# Reading a nanobody interface, one side chain at a time

Our starting design is a nanobody of 119 residues, set against a polymerase beta nucleotidyltransferase domain-containing protein from Pseudonocardiales. Every structure and binding effect we will see is a model's prediction, and experiments might disagree.

Target sequence: MTPQEKIAAQMHGHPAMAGVQVLALHGSRARGDGGAASDWDFAVLTDGSTDLVGLSTALTIVLGTDAVDLVDLRRASALLRYRAARDGVVLVERGAGAFREFQLEAVQFWCDAGPVIRAAQDDVLAALG

Starting nanobody: QVQLVESGGGLVQAGGSLRLSCGASGTIDGFRVDGWYRQASGKQRELVASIDIDGSTLYADSVKGRFTISRDNAKNTVYLQMNSLKPEDTAVYYCKALGFEGGRTSKYWGQGTQVTVSS

Predicted structure:
């Protein structure tokens, strides 16, 4: 059983998942370019009621490591949301299509906001000379 | 601002007992202690015990049956009862807390308390 399958099996129905709509991996482990020492980068979509500190502890217990990072996708930056939409590996989903809907929203927002962000970055670089 | 207050370390003879405590206070959302770790001289820090929101626990194999983690929610304090201590338990013991800031969880470590078990 892969580590990802183990996490999905143990977290499905886990009390710490109360209010969680999606639990996903992002970052190097989601892309498949992480090693054994890589952090576990988790991302969640929730209904706002989830105890995210408690969820992080539950994941630490399941994995047996403190190398766990957990982000709330509704509070994440546009770039992080885009990368999670692009790379994310869903481990648990409790609403049909919840991650798909998030992906569509995150990509749309990034495409709309990208030119504005790049222009601001270019202004900063130009000011540095 | 956050504070982790560790206590209960010291020198004890093999076979003895100690009780560590870690109290957490602060203004960070959801801030609370979730476990104890230890670091022996020249080694990597390792998990000793964790306790989650539903009271479930995890223990390192080397301490199972000898150590017990518990939580007093009213005091926001986590305890580690260490019985049948062995020289191999000698280490600096750290409590770990988690909080939620800037859309993500963040880790906080106590300053550590020395536990020394003489043979």
């Amino acid at each position: 059983m892969t580590p990802q399958e183990k996490i999905a099996a143990q977290m499905h129905g886990h009390p710490a998942m109360a209010g969680v709509q999606v639990l996903a991996l992002h970052g190097s482990r989601a892309r498949g370019d992480g090693g054994a020492a890589s952090d576990w980068d988790f991302a969640v979509l929730t209904d706002g009621s989830t105890d995210l500190v408690g969820l992080s502890t539950a994941l630490t217990i399941v994995l047996g490591t403190d190398a766990v990072d957990l982000v709330d996708l509704r509070r994440a930056s546009a770039l992080l949301r885009y990368r999670a939409a692009r790379d994310g590996v869903v481990l648990v989903e409790r609403g049909a299509g919840a991650f798909r809907e998030f992906q569509l929203e995150a990509v749309q927002f990034w495409c709309d906001a990208g030119p504005v962000i790049r222009a601001a970055q270019d202004d900063v670089l130009a000011a540095l000379g | 601002q956050v504070q982790l207050v560790e206590s209960g370390g010291g020198l004890v003879q093999a076979g003895g007992s100690l009780r560590l405590s870690c109290g957490a206070s602060g203004t960070i959302d959801g801030f609370r202690v979730d476990g104890w770790y230890r670091q022996a001289s020249g080694k990597q820090r390792e998990l000793v015990a964790s306790i989650d929101i539903d009271g479930s626990t995890l223990y390192a194999d080397s301490v199972k049956g000898r150590f017990t983690i518990s939580r007093d929610n009213a005091k926001n304090t986590v305890y580690l009862q260490m019985n049948s201590l062995k020289p191999e338990d000698t280490a600096v013991y750290y409590c770990k807390a988690l909080g939620f800031e800037g859309g993500r969880t963040s880790k906080y470590w106590g300053q550590g308390t020395q536990v020394t078990v003489s043979s």

Numbering runs sequentially along each chain, not by an antibody scheme. The nanobody lies across a target helix and a nearby strand. In CDR1, R32 forms a salt bridge with target D51, and D34 hydrogen-bonds to target T57. CDR2 rests on the helix at T57 and I61. CDR3 touches the same helix and pairs, backbone to backbone, with the target strand at L70 and D72.

Substitutions are always in the binder, and each candidate is compared with the working design, the best so far.

## 1. G103→P

With G103→P in CDR3, predicted binding is weaker. Proline keeps glycine's backbone hydrogen bond to target D72 and adds contacts with V71, R75 and A76. But binder F100 loses touch with target R75, so the two rings may compete for room. We keep the starting design.

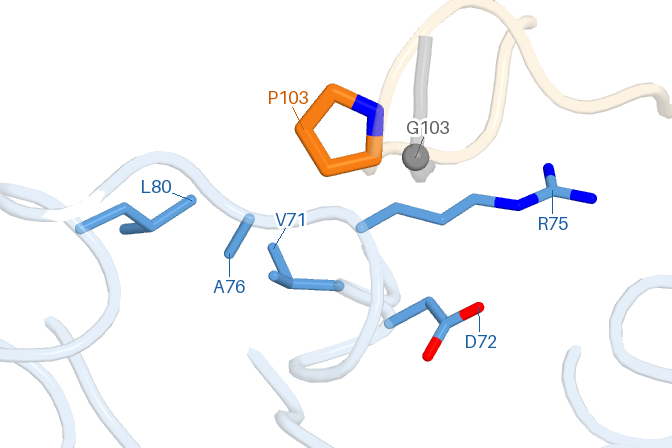
G103→P near target V71, D72, R75 and A76, with the old side chain gray, the new one orange and target residues blue. Only one of the repeated predictions is pictured each time, with dashes for its possible hydrogen bonds; the text follows the consensus of the predictions, so the two can differ.

## 2. F100→M

F100→M is predicted to bind better and becomes the working design. Phenylalanine lay against target L52, D72 and R75. Methionine keeps L52 and trades the two charged neighbours for V53. A flexible, nonpolar chain plausibly suits this hydrophobic pair on the helix.

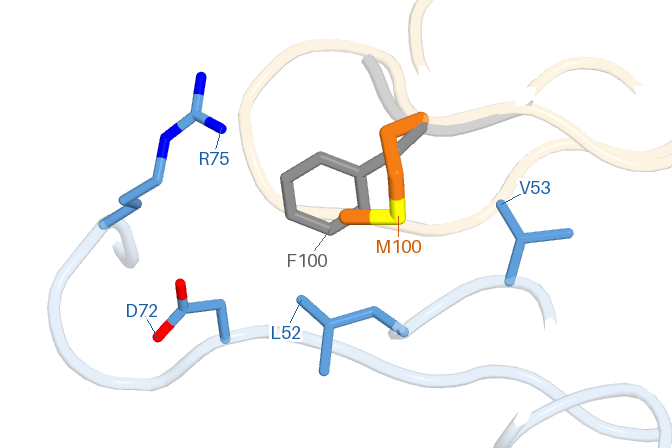
F100→M with target L52, V53, D72 and R75.

## 3. R32→L

Predicted affinity falls sharply with R32→L in CDR1. Leucine still touches target V53 but cannot form arginine's salt bridge with D51. Small contact shifts occur in CDR3 too, though the lost charge pair is the likeliest cause. Arginine stays.

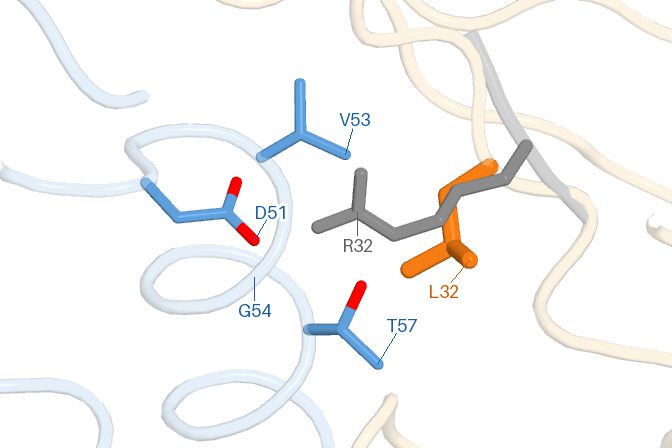
R32→L beside target D51, V53, G54 and T57.

## 4. I51→N

I51→N in CDR2 leaves predicted binding about the same. Both side chains only graze target T57 and I61, so polarity here probably matters little to the interface. Binder L47 picks up a contact with target G64, but the working design stands.

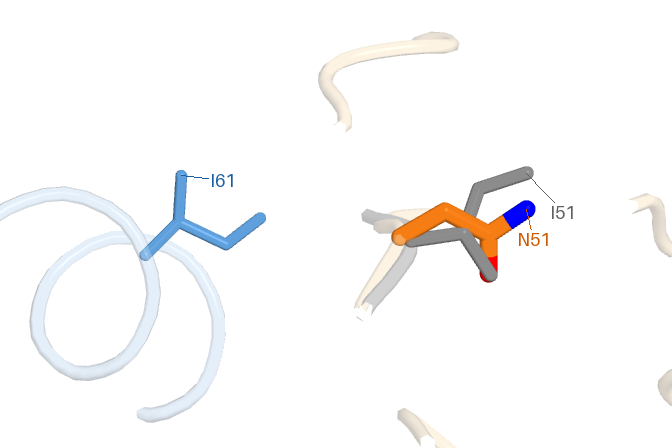
I51→N near target I61.

## 5. D34→N

The D34→N candidate is predicted to bind far more weakly and is dropped. Asparagine still hydrogen-bonds to target T57, though it no longer fits snugly against it. That hardly explains so large a loss. Perhaps aspartate's charge strengthens the bond or steadies CDR1.

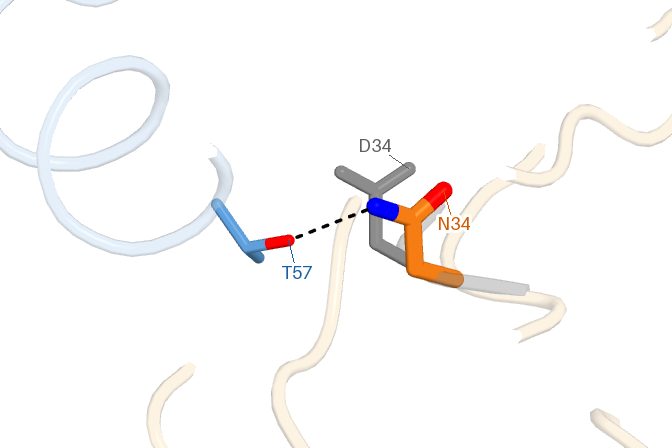
D34→N beside target T57.

## 6. T105→N

For T105→N in CDR3, predicted affinity falls. Asparagine retains threonine's contacts with target L70, adds a hydrogen bond to the V68 backbone and touches D69. Binder L98 meanwhile shifts from target V53 to T57. An extra hydrogen bond need not pay: a polar amide may be costly to bury beside a leucine. We keep threonine.

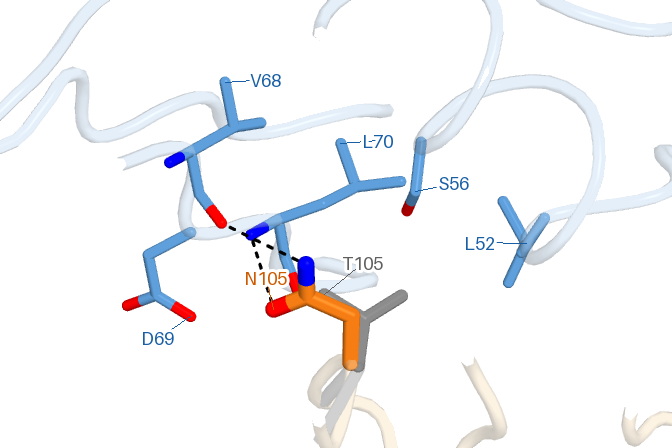
T105→N among target L52, S56, V68, D69 and L70.

## 7. L58→F

L58→F makes little difference to predicted binding. This CDR2 leucine rests on target I61; phenylalanine does too, and also reaches G64, as binder L47 now does. The added bulk seems tolerated but unrewarded, and it is not adopted.

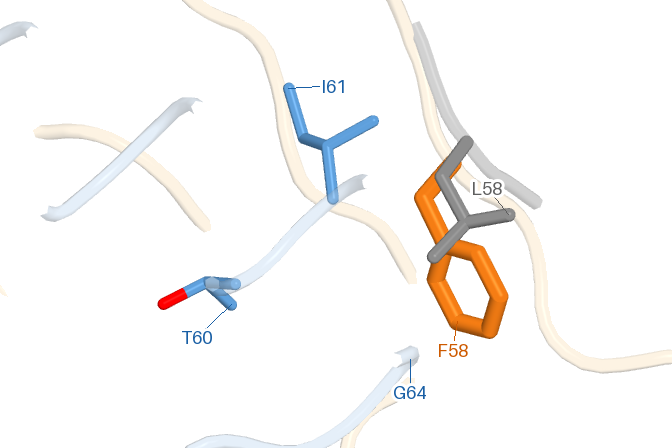
L58→F near target T60, I61 and G64.

## 8. S50→T + L98→A

Together, S50→T + L98→A hold predicted affinity roughly level. In CDR2, threonine makes firm contact with target I61, which serine only brushes in the working design. In CDR3, alanine gives up most of leucine's contact with target V53 and S56, and binder R104 leaves target V71. Gain and loss may cancel, or both may be minor. Neither substitution goes forward.

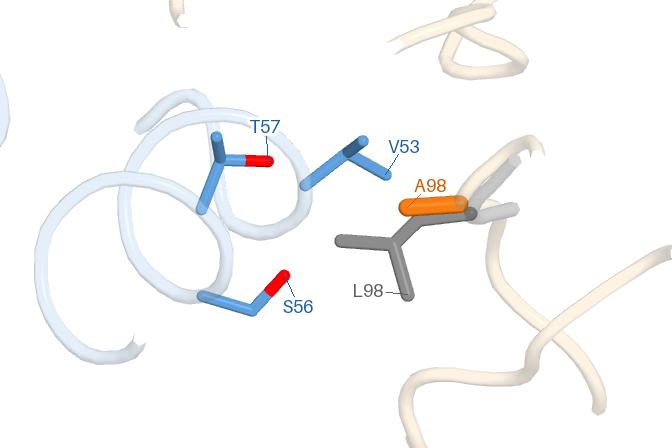
L98→A with target V53, S56 and T57.

## 9. R32→Y + D52→Y

Predicted binding is much weaker for R32→Y + D52→Y, and we discard both. Binder Y32 keeps target V53 but loses the D51 salt bridge. In CDR2, Y52 extends aspartate's contact with target T57 to A58 and I61, while binder D34 loses its close fit against T57. The result echoes R32→L, but we cannot apportion it between the tyrosines.

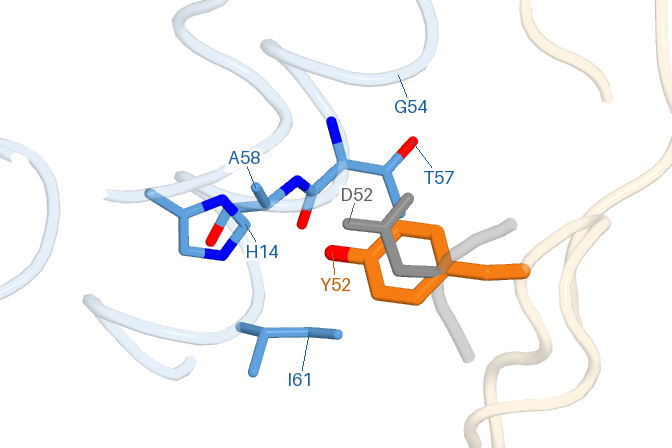
D52→Y among target H14, G54, T57, A58 and I61.

## 10. D34→G

D34→G is predicted to bind far worse, and its placement on the target is too uncertain to read contacts from. Glycine has no side chain to replace the hydrogen bond to target T57. With the asparagine result, this suggests a specific need for aspartate, which we retain.

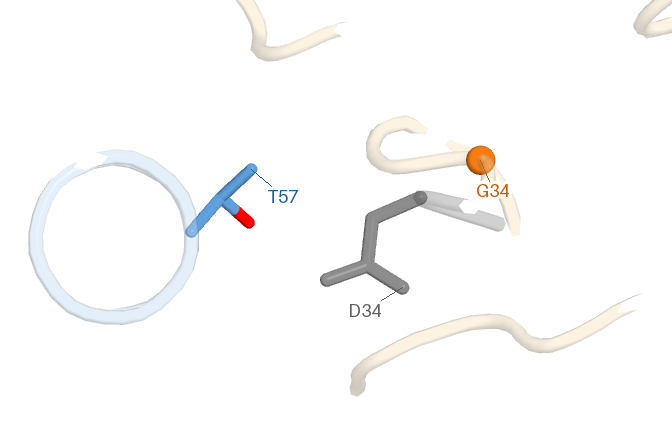
D34→G and target T57.

## 11. L98→F + R104→Y

With L98→F + R104→Y, predicted affinity is essentially unchanged. Phenylalanine adds target T57 to leucine's V53 and S56. Tyrosine keeps target V71 and reaches L80, but forfeits arginine's salt bridge with D69. Binder G102 and T105 also gain hydrogen bonds, to target R75 and S56 respectively. These gains may merely offset the lost charge pair, and the working design remains.

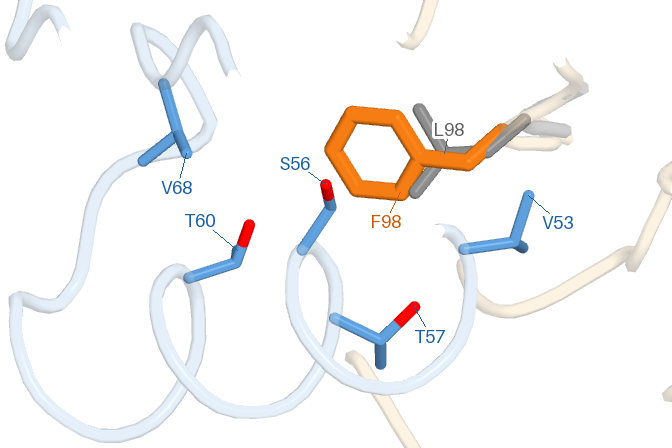
L98→F with target V53, S56, T57, T60 and V68.

## 12. S50→H

S50→H brings a large fall in predicted affinity and is set aside. Where serine only skims the target helix, histidine presses against T60 and I61. Since threonine was tolerated in its pair, the ring is probably too bulky for this gap.

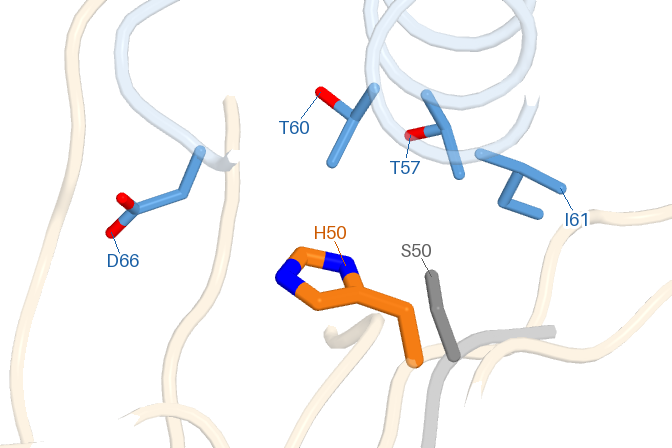
S50→H near target T57, T60, I61 and D66.

## 13. D54→Y + G103→P

D54→Y + G103→P is predicted to bind more tightly, and both enter the working design. In CDR2, aspartate scarcely reached target P15; tyrosine lies against P15 and A16, a nonpolar patch suited to a ring. Proline again adds target V71, R75 and A76 while preserving the backbone bond to D72. Binder G102 gains a hydrogen bond to target R75, and binder R104 loses its salt bridge.

Why does this differ from proline alone? Tyrosine may outweigh a cost, or methionine at binder position 100 may leave room that phenylalanine did not. No candidate separates these explanations.

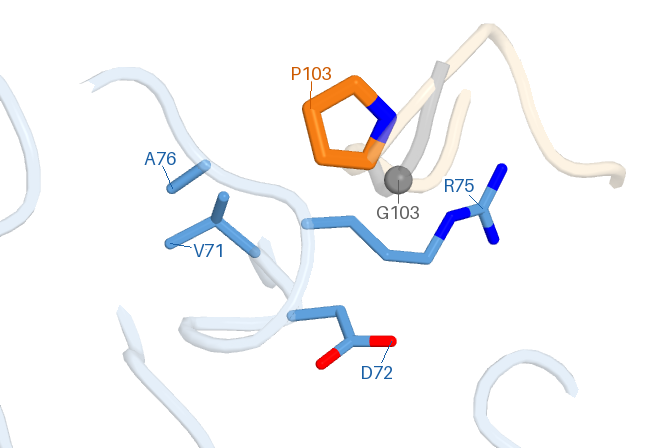
G103→P with target V71, D72, R75 and A76.

## 14. T105→V

Predicted affinity rises with T105→V, which we carry forward. Valine has threonine's shape, with a methyl in place of the hydroxyl. It loses the side-chain hydrogen bond to target L70 but keeps the backbone pairing, and adds L52 and V53 to its contacts with S56 and L70. As asparagine suggested, this site seems to favor a nonpolar group.

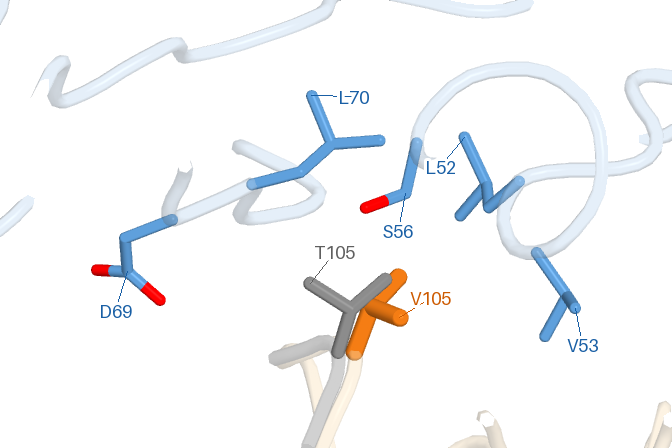
T105→V among target L52, V53, S56, D69 and L70.

## 15. L58→V

L58→V is predicted to bind about as well as the working design. Valine holds target I61 but no longer reaches G64, which binder L47 now touches. Binder S50 and D52 each lose a helix contact, while L98 gains one. This position seems indifferent to modest changes in size, and leucine stays.

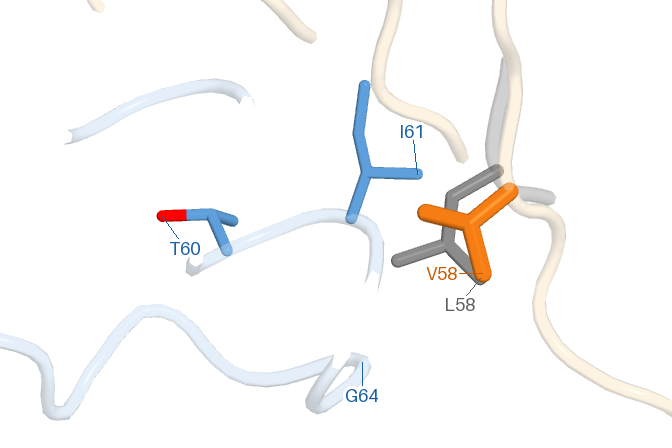
L58→V near target T60, I61 and G64.

## What this target wants

The best design carries D54→Y + F100→M + G103→P + T105→V. It is predicted to bind far better than the start, with a confidently modelled interface in which binder R104 again pairs with target D69.

Final nanobody: QVQLVESGGGLVQAGGSLRLSCGASGTIDGFRVDGWYRQASGKQRELVASIDIYGSTLYADSVKGRFTISRDNAKNTVYLQMNSLKPEDTAVYYCKALGMEGPRVSKYWGQGTQVTVSS

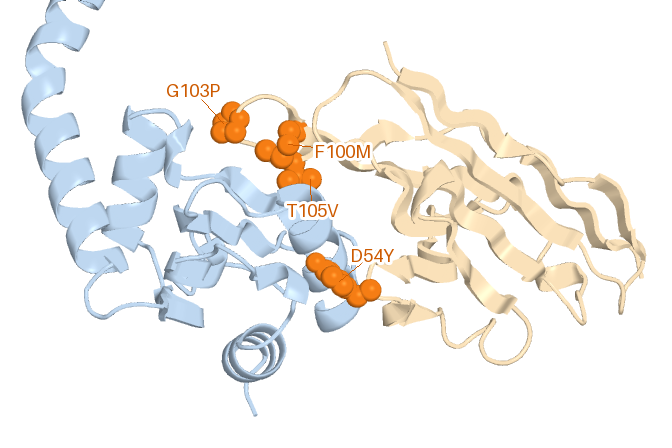
The final complex, with the target pale blue, the binder pale orange and side chains that differ from the start as orange spheres.

The predictions favor two charged anchors in CDR1: R32 facing target D51, and D34 facing target T57. In CDR3, they favor backbone pairing with target L70 and D72, with nonpolar M100 and V105 covering target L52 and V53. Binder Y54 on target P15 and A16, and P103 by target R75, are supported only as a pair. Binder position 58 accepts several hydrophobic side chains against target I61.

The predictions argue against removing either anchor's charge, placing a bulky ring at binder position 50, or burying an amide at 105. Here, matching the local chemistry appears to matter more than adding contacts.